Mutating an antibody against a phage coil-containing protein

The target was a coil-containing protein from unclassified Caudoviricetes, possibly a single domain of it: MARTTVNTTDTYQEIAAGRCVITVIRSGRYYFNDVNLDANASLSYYKAGEQVVQTEAKPTFARGAGGTVIVDQEG

The starting antibody Fv had heavy (H:) and light (L:) chains, each numbered sequentially, with target residues left unprefixed below: VH: QVQLVESGGGVVQPGRSLRLSCASSGFTVSDYFMHWVRQPPGKGLEWVAFIATILDTEYYSDSVKGRFTISRDNSKNTVYLQMNSLRAEDTALYYCARLAKGGDLSGTFDYWGQGTLVTVSS VL: EIVLTQSPSSLSASVQDRVTITCRASQVIDDELAWFQQKPGKAPKLLIYAASSLQSGVPSRFRGSGSGTDFTLTISSLQPEDFATYYCQQYYSIPFTFGGGTKVDIK

Structure prediction before any mutation:
Amino acid sequence: MARTTVNTTDTYQEIAAGRCVITVIRSGRYYFNDVNLDANASLSYYKAGEQVVQTEAKPTFARGAGGTVIVDQEG
Amino acid sequence: QVQLVESGGGVVQPGRSLRLSCASSGFTVSDYFMHWVRQPPGKGLEWVAFIATILDTEYYSDSVKGRFTISRDNSKNTVYLQMNSLRAEDTALYYCARLAKGGDLSGTFDYWGQGTLVTVSS
Amino acid sequence: EIVLTQSPSSLSASVQDRVTITCRASQVIDDELAWFQQKPGKAPKLLIYAASSLQSGVPSRFRGSGSGTDFTLTISSLQPEDFATYYCQQYYSIPFTFGGGTKVDIK
């Protein structure tokens, strides 16, 4: 199990290569996507202390200006 | 009838360890972020740590990081705080608190225990 | 870390007085601000969440207002049971932080 802290920006960055759990540290607007990288995808609001589970063994990309998350993924 | 009951506090010398327990009833502790918040005597509240619902993700305040470990035993419906290398500034009443979920209340502390006192002195 | 500055740190008031307490955040936290009441020997009790929403079972004399960085708790007609210490708390970013508290004493 590998854990990283990610500061998100207004552009996509890969935060996990496979299954992961994302814990939101700072409330804000985020989009968590696999490989589609749609720059126009609508952001959703997440509160600090929310978790997002990515159950599929696919890369996860994150976008969200000024955000911070903890990512736990299978190692 | 949500109830949180802390125990394990006491008087210890600097450098020693204590383990606090938060025995919970009326809800399943693994369904909620559980937090420790402390209050030094006569002072305000300071957040200490949380343990999440999924993968037991843990997060600590800078003042305790590396010294304290939060954990959960689901079979006992209990959260723990292992406090190592205790310092005088760790002297406080330690509360466990449940993070509310759902709706507009999400992110607030809706239930607290009565607290357990930790005194670190020579 | 987000610092919350409460004022005043203490005040004295009589029953039926209007009491106003302020909380200022060191950065924008939108409306993710809660107010707690704490009586001696007791755990904090949630009064207000989302800056202005009244928690169930809390009397309507309690009112929260503000957004962004400046927040206010008002007690419109102070009752004997309201003599306590009041804390603001932000839940915008972990670590969650609390204001220093405002002690409301009987005059």

All structures and binding effects described here were predicted by computer, and none was measured in a laboratory.

The first variant, L:Y92->H in CDR-L3, scored above the starting design and became the incumbent. Like tyrosine, histidine lay against the target's R26 and S27 and kept the backbone hydrogen bonds to S27, so the local contacts did not explain the gain. Elsewhere, L:Q27 gained a hydrogen bond to R26, and H:T57 met I70.

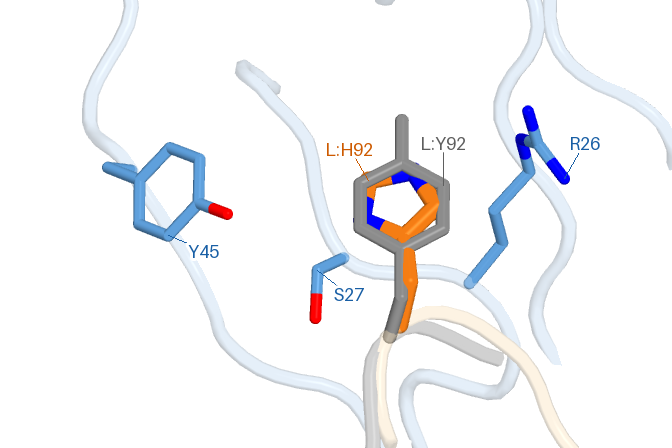
L:Y92->H is shown near R26, S27 and Y45, with the old side chain gray, the new one orange and target residues blue. Only one of the repeated predictions is pictured each time, with dashes for its possible hydrogen bonds; the text follows the consensus of the predictions, so the two can differ.

H:F33->N, in CDR-H1, scored above the incumbent and was kept. Phenylalanine had rested on T23, G49 and Q51, whereas asparagine hydrogen-bonded to the backbone of G49. Glycine leaves its backbone accessible, which may suit a small polar partner. H:A52 also settled against Q51, while H:T57 left I70.

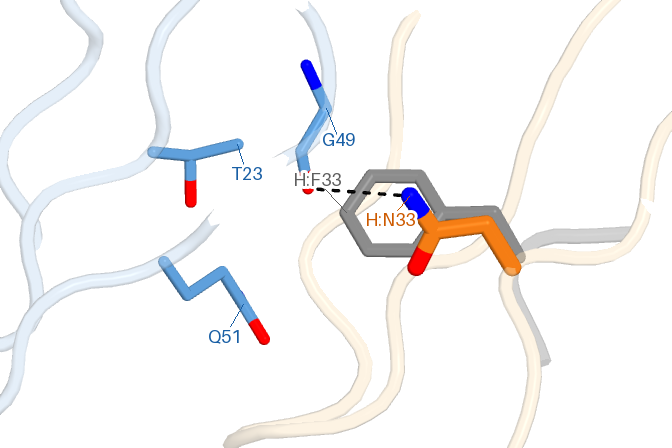
H:F33->N is shown with the target's T23, G49 and Q51.

Next came H:I54->F in CDR-H2, L:E32->V in CDR-L1 and L:S93->D in CDR-L3, which together scored above the incumbent and were all carried forward. Phenylalanine covered V21, Q51 and V53 as isoleucine had. Valine traded hydrogen bonds to S27 and Y45 for nonpolar contact with Y45, which found a new hydrogen-bond partner in L:D30. Aspartate added a salt bridge to the positive R26. Any of the three could have contributed.

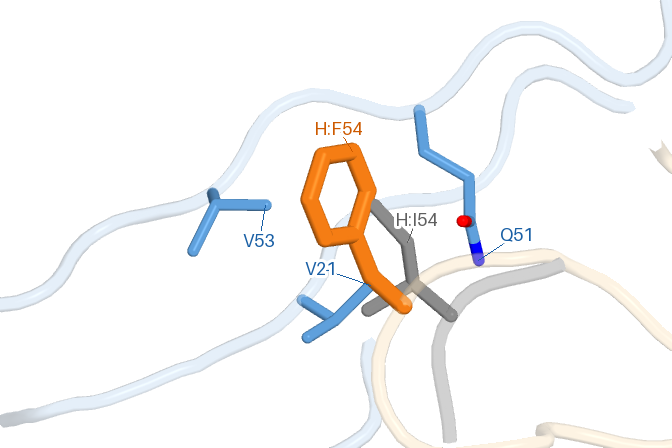
H:I54->F is shown with the target's V21, Q51 and V53.

With L:V32->H alone, the design scored far below the incumbent. Histidine still touched Y45 and even added a hydrogen bond to it, but L:Y91 lost contact with K47, and L:H92 lost a hydrogen bond to the S27 backbone. The rigid ring may have disturbed its CDR-L3 neighbors.

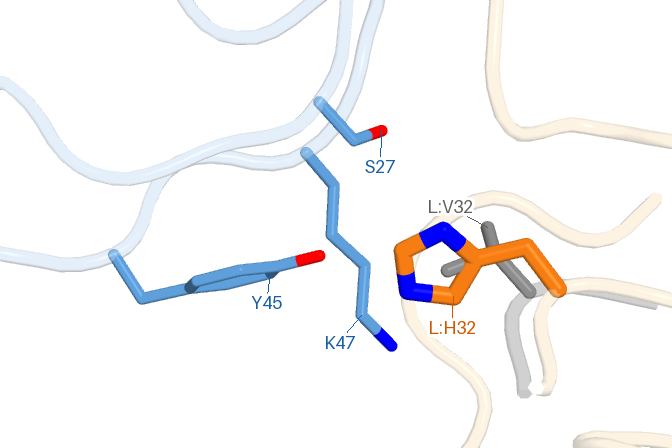
L:V32->H is shown with the target's S27, Y45 and K47.

A variant combining H:E58->I and H:Y59->T in CDR-H2 with L:D30->G in CDR-L1 and L:F96->L in CDR-L3 scored far below the incumbent. H:I58 kept the backbone hydrogen bond to R3. However, H:Y59 had hydrogen-bonded to T23 and leaned on both T23 and I70, and threonine only grazed I70. Glycine gave up the bond to Y45, and leucine lost a faint contact with A48. Shorter side chains probably left several gaps at once.

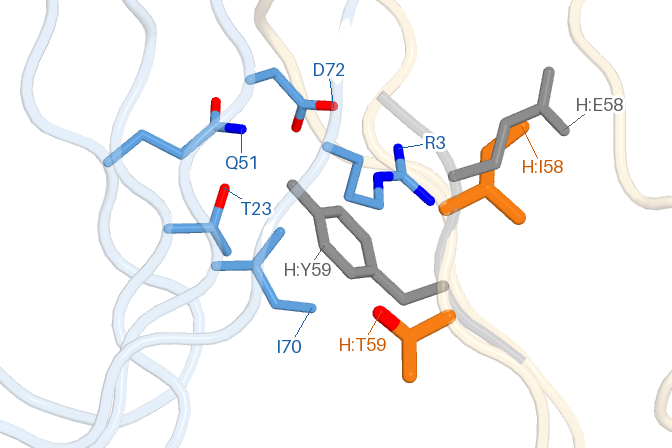
H:Y59->T and H:E58->I are shown with the target's R3, T23, Q51, I70 and D72.

Three CDR-L3 mutations, L:H92->N, L:D93->A and L:F96->I, also scored far below the incumbent. Asparagine kept its main-chain bonds to S27 but lacked the ring's contact with R26 and S27. Alanine still touched R26, without a salt bridge, and isoleucine made no lasting contact. The weaker hold on this target loop was a plausible cause, though no single mutation could be blamed.

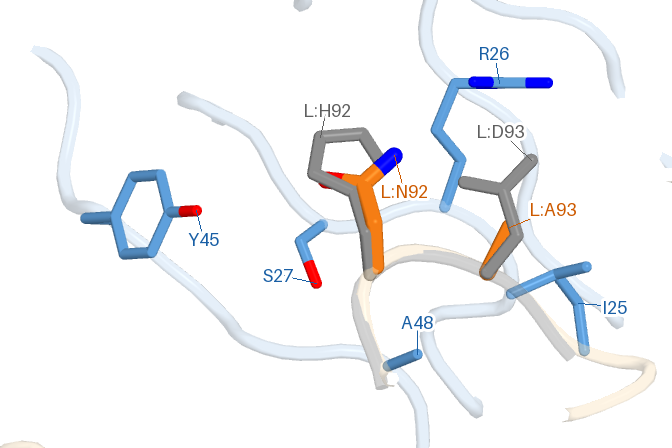
L:H92->N and L:D93->A are shown with the target's I25, R26, S27, Y45 and A48.

The combination of H:L55->V in CDR-H2, H:Y59->F, L:D30->S and L:D93->G scored far below the incumbent. Valine kept V21 and added M1. Phenylalanine lay against R3, T23 and I70 but had no hydroxyl to offer T23. Serine lost the hydrogen bond to Y45, and glycine lost the salt bridge to R26. The added nonpolar contact apparently could not pay for the missing polar ones.

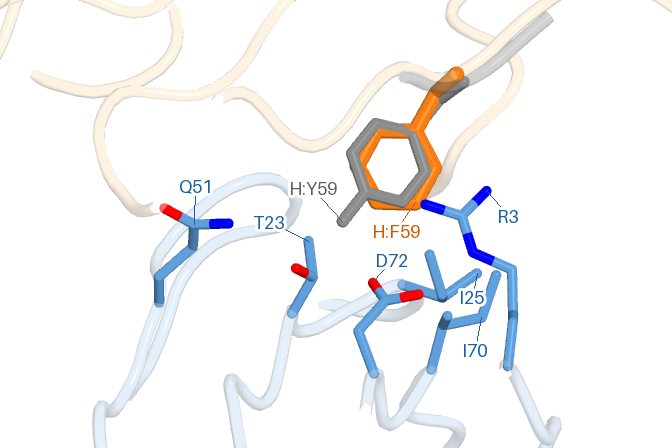
H:Y59->F is shown with the target's R3, T23, I25, Q51, I70 and D72.

On its own, H:T57->R in CDR-H2 scored far below the incumbent. Threonine had hydrogen-bonded to Q51 and sat against D72. Arginine formed a salt bridge with D72 and reached I70, but it also brought a positive charge up against R3. The antibody shifted, and H:E58 lost its backbone bond to R3. Repulsion and bulk probably outweighed the new ion pair.

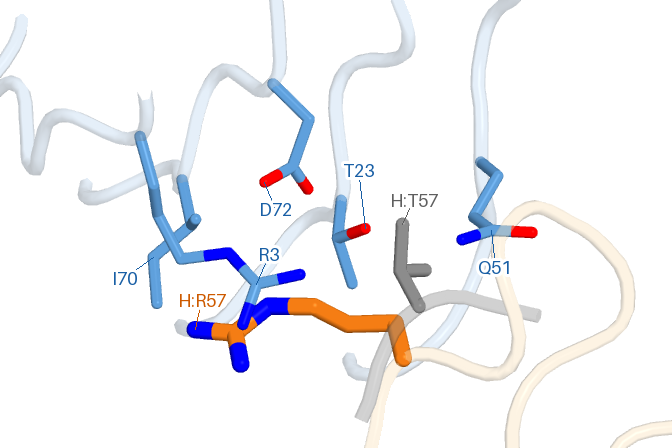
H:T57->R is shown with the target's R3, T23, Q51, I70 and D72.

Making H:F54->L, H:Y59->S, L:H92->Q and L:F96->V together gave a variant that scored far below the incumbent. Leucine no longer reached V53, and serine and valine had no stable target contact. Glutamine preserved the hydrogen bonds to S27 but not the ring's snug fit against R26 and S27. With four rings removed, lost surface contact was a likely explanation, although the bonds from H:T57 to Q51 and H:E58 to R3 also disappeared.

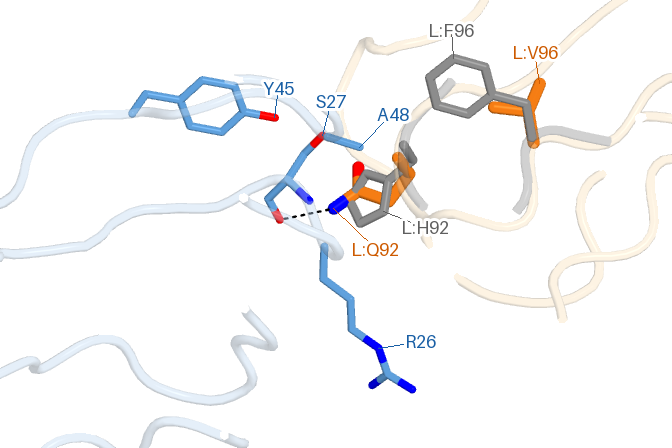
L:H92->Q and L:F96->V are shown with the target's R26, S27, Y45 and A48.

H:F50->G and H:T57->I in CDR-H2, joined by H:S106->G in CDR-H3, scored below the incumbent. H:G50 gave up a light touch on T23 and G49. Isoleucine stayed against D72 without the hydrogen bond to Q51, and H:Y59 lost I70. H:G106 retained the backbone bond to K47, which needs no side chain. Removing the ring at H:50 may have cost the loop some support.

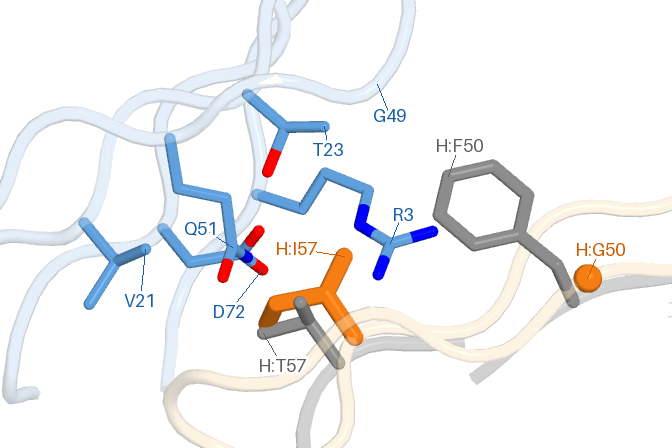
H:T57->I and H:F50->G are shown with the target's R3, V21, T23, G49, Q51 and D72.

Another variant, with H:L55->F, H:S106->V and L:Y91->F in CDR-L3, likewise scored below the incumbent. H:F55 extended from V21 to M1 and E74, and valine added side-chain contact with K47. L:F91, however, left K47 and only brushed S27 and A48. The missing tyrosine hydroxyl may have mattered, but it was not tested separately.

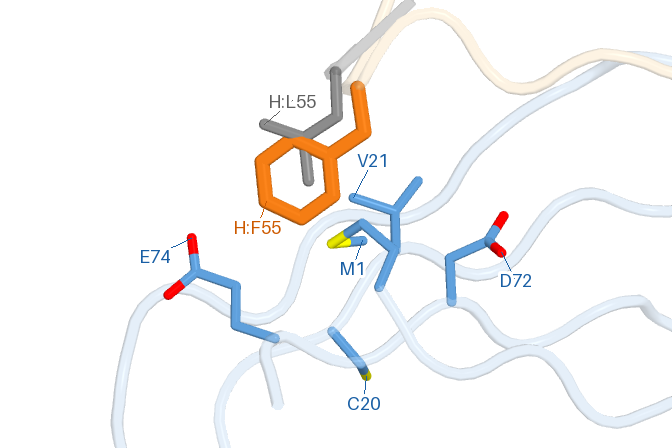
H:L55->F is shown with the target's M1, C20, V21, D72 and E74.

H:L55->Y by itself scored level with the incumbent, which stayed in place. Tyrosine kept V21, reached M1 and hydrogen-bonded to E74, while H:S106 gained a bond to E50. M1 and E74 lie at the target's chain ends, where flexibility may make extra contacts worth little.

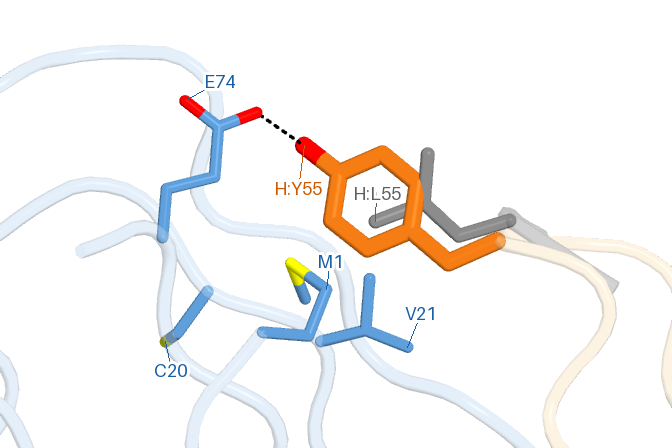
H:L55->Y is shown with the target's M1, C20, V21 and E74.

Four CDR-H2 mutations, H:F50->Y, H:A52->G, H:T53->I and H:T57->P, scored above the incumbent and were adopted together. Tyrosine made firmer contact with T23, while glycine drew back from Q51. Isoleucine lay across Q51 and V53, bonding to Q51 through its backbone. Proline gave up threonine's bond to Q51 but nestled against V21 and D72. H:F54 lost its own bond to Q51 and spread onto R19, C20 and T55. Glycine's freedom and proline's rigidity may have reshaped the loop to fit the target's strands, although the individual contributions were unresolved.

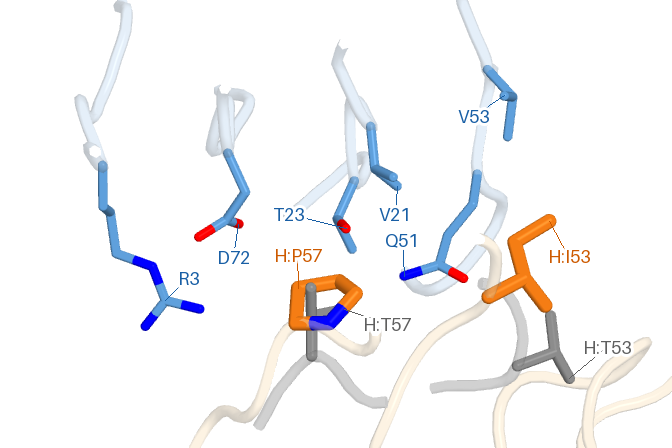
H:T57->P and H:T53->I are shown with the target's R3, V21, T23, Q51, V53 and D72.

The single mutation H:G52->D scored far below this new incumbent. Aspartate pressed against Q51, which glycine had only skimmed. H:F54 and H:Y59 regained hydrogen bonds, but H:N33 lost its bond to G49, H:I53 lost its bond to Q51, and H:Y50 left T23. The site seemed too tight for a larger, charged side chain.

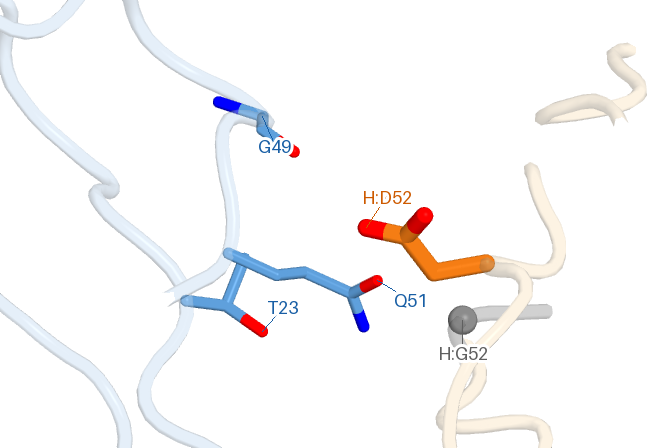
H:G52->D is shown with the target's T23, G49 and Q51.

The set H:G52->H, H:F54->I, L:Y91->L and L:H92->F scored far below the incumbent. Its position on the target could not be predicted reliably, so new contacts could not be assigned. The replaced residues had touched the strands around V21 and V53, as well as R26, S27 and K47. Crowding at H:52 would fit the aspartate result, but that remained a guess.

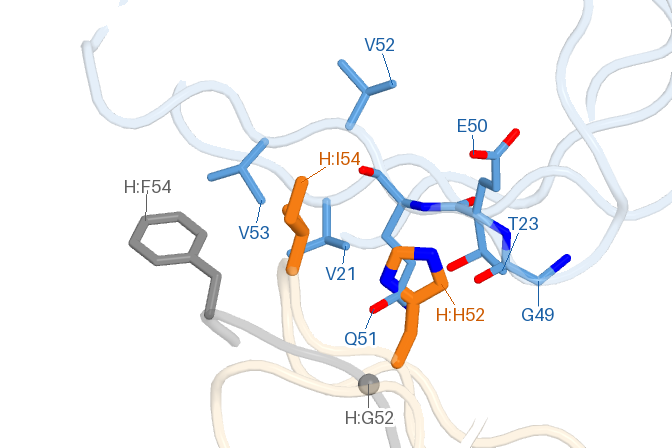
H:F54->I and H:G52->H are shown, with the variant overlaid on the earlier design's pose, beside V21, T23, G49, E50, Q51, V52 and V53.

The best design was therefore the incumbent established by the four CDR-H2 mutations. It scored far above the start, with a confidently predicted interface: VH: QVQLVESGGGVVQPGRSLRLSCASSGFTVSDYNMHWVRQPPGKGLEWVAYIGIFLDPEYYSDSVKGRFTISRDNSKNTVYLQMNSLRAEDTALYYCARLAKGGDLSGTFDYWGQGTLVTVSS VL: EIVLTQSPSSLSASVQDRVTITCRASQVIDDVLAWFQQKPGKAPKLLIYAASSLQSGVPSRFRGSGSGTDFTLTISSLQPEDFATYYCQQYHDIPFTFGGGTKVDIK

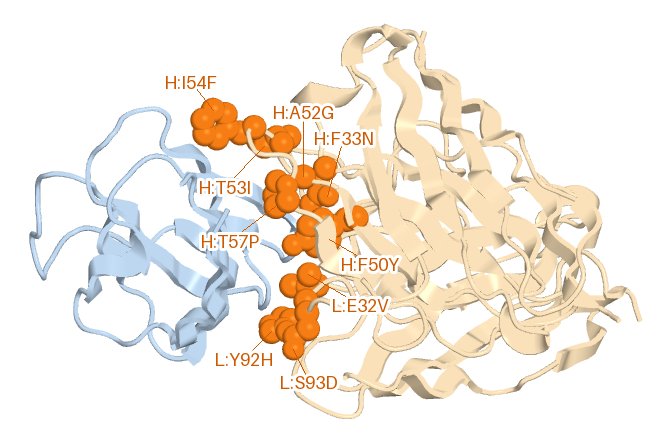
The final complex is shown with the target pale blue, the binder pale orange and side chains that differ from the start as orange spheres.

For this target, the predictions favored a largely nonpolar CDR-H2 over the strands bearing V21, T23, V53 and I70, with H:I53, H:F54, H:L55 and H:P57 flanked by tyrosines at H:50 and H:59. They favored a very small residue at H:52 and a small hydrogen-bond donor at H:33 for the G49 backbone. On the light chain, they favored L:D30 and a compact L:V32 beside Y45, L:Y91 against K47, and histidine at L:92 with an acid at L:93 around R26 and S27. Backbone bonds from H:E58 to R3, H:S106 to K47 and L:I94 to I25 completed the modelled interface. Several of these preferences rested only on grouped mutations.

The clearest things to avoid were arginine at H:57, aspartate at H:52 and histidine at L:32, followed by combined losses of the interface's rings and light-chain aspartates. An extra hydrogen bond or salt bridge did not improve predicted binding when neighboring contacts were given up for it.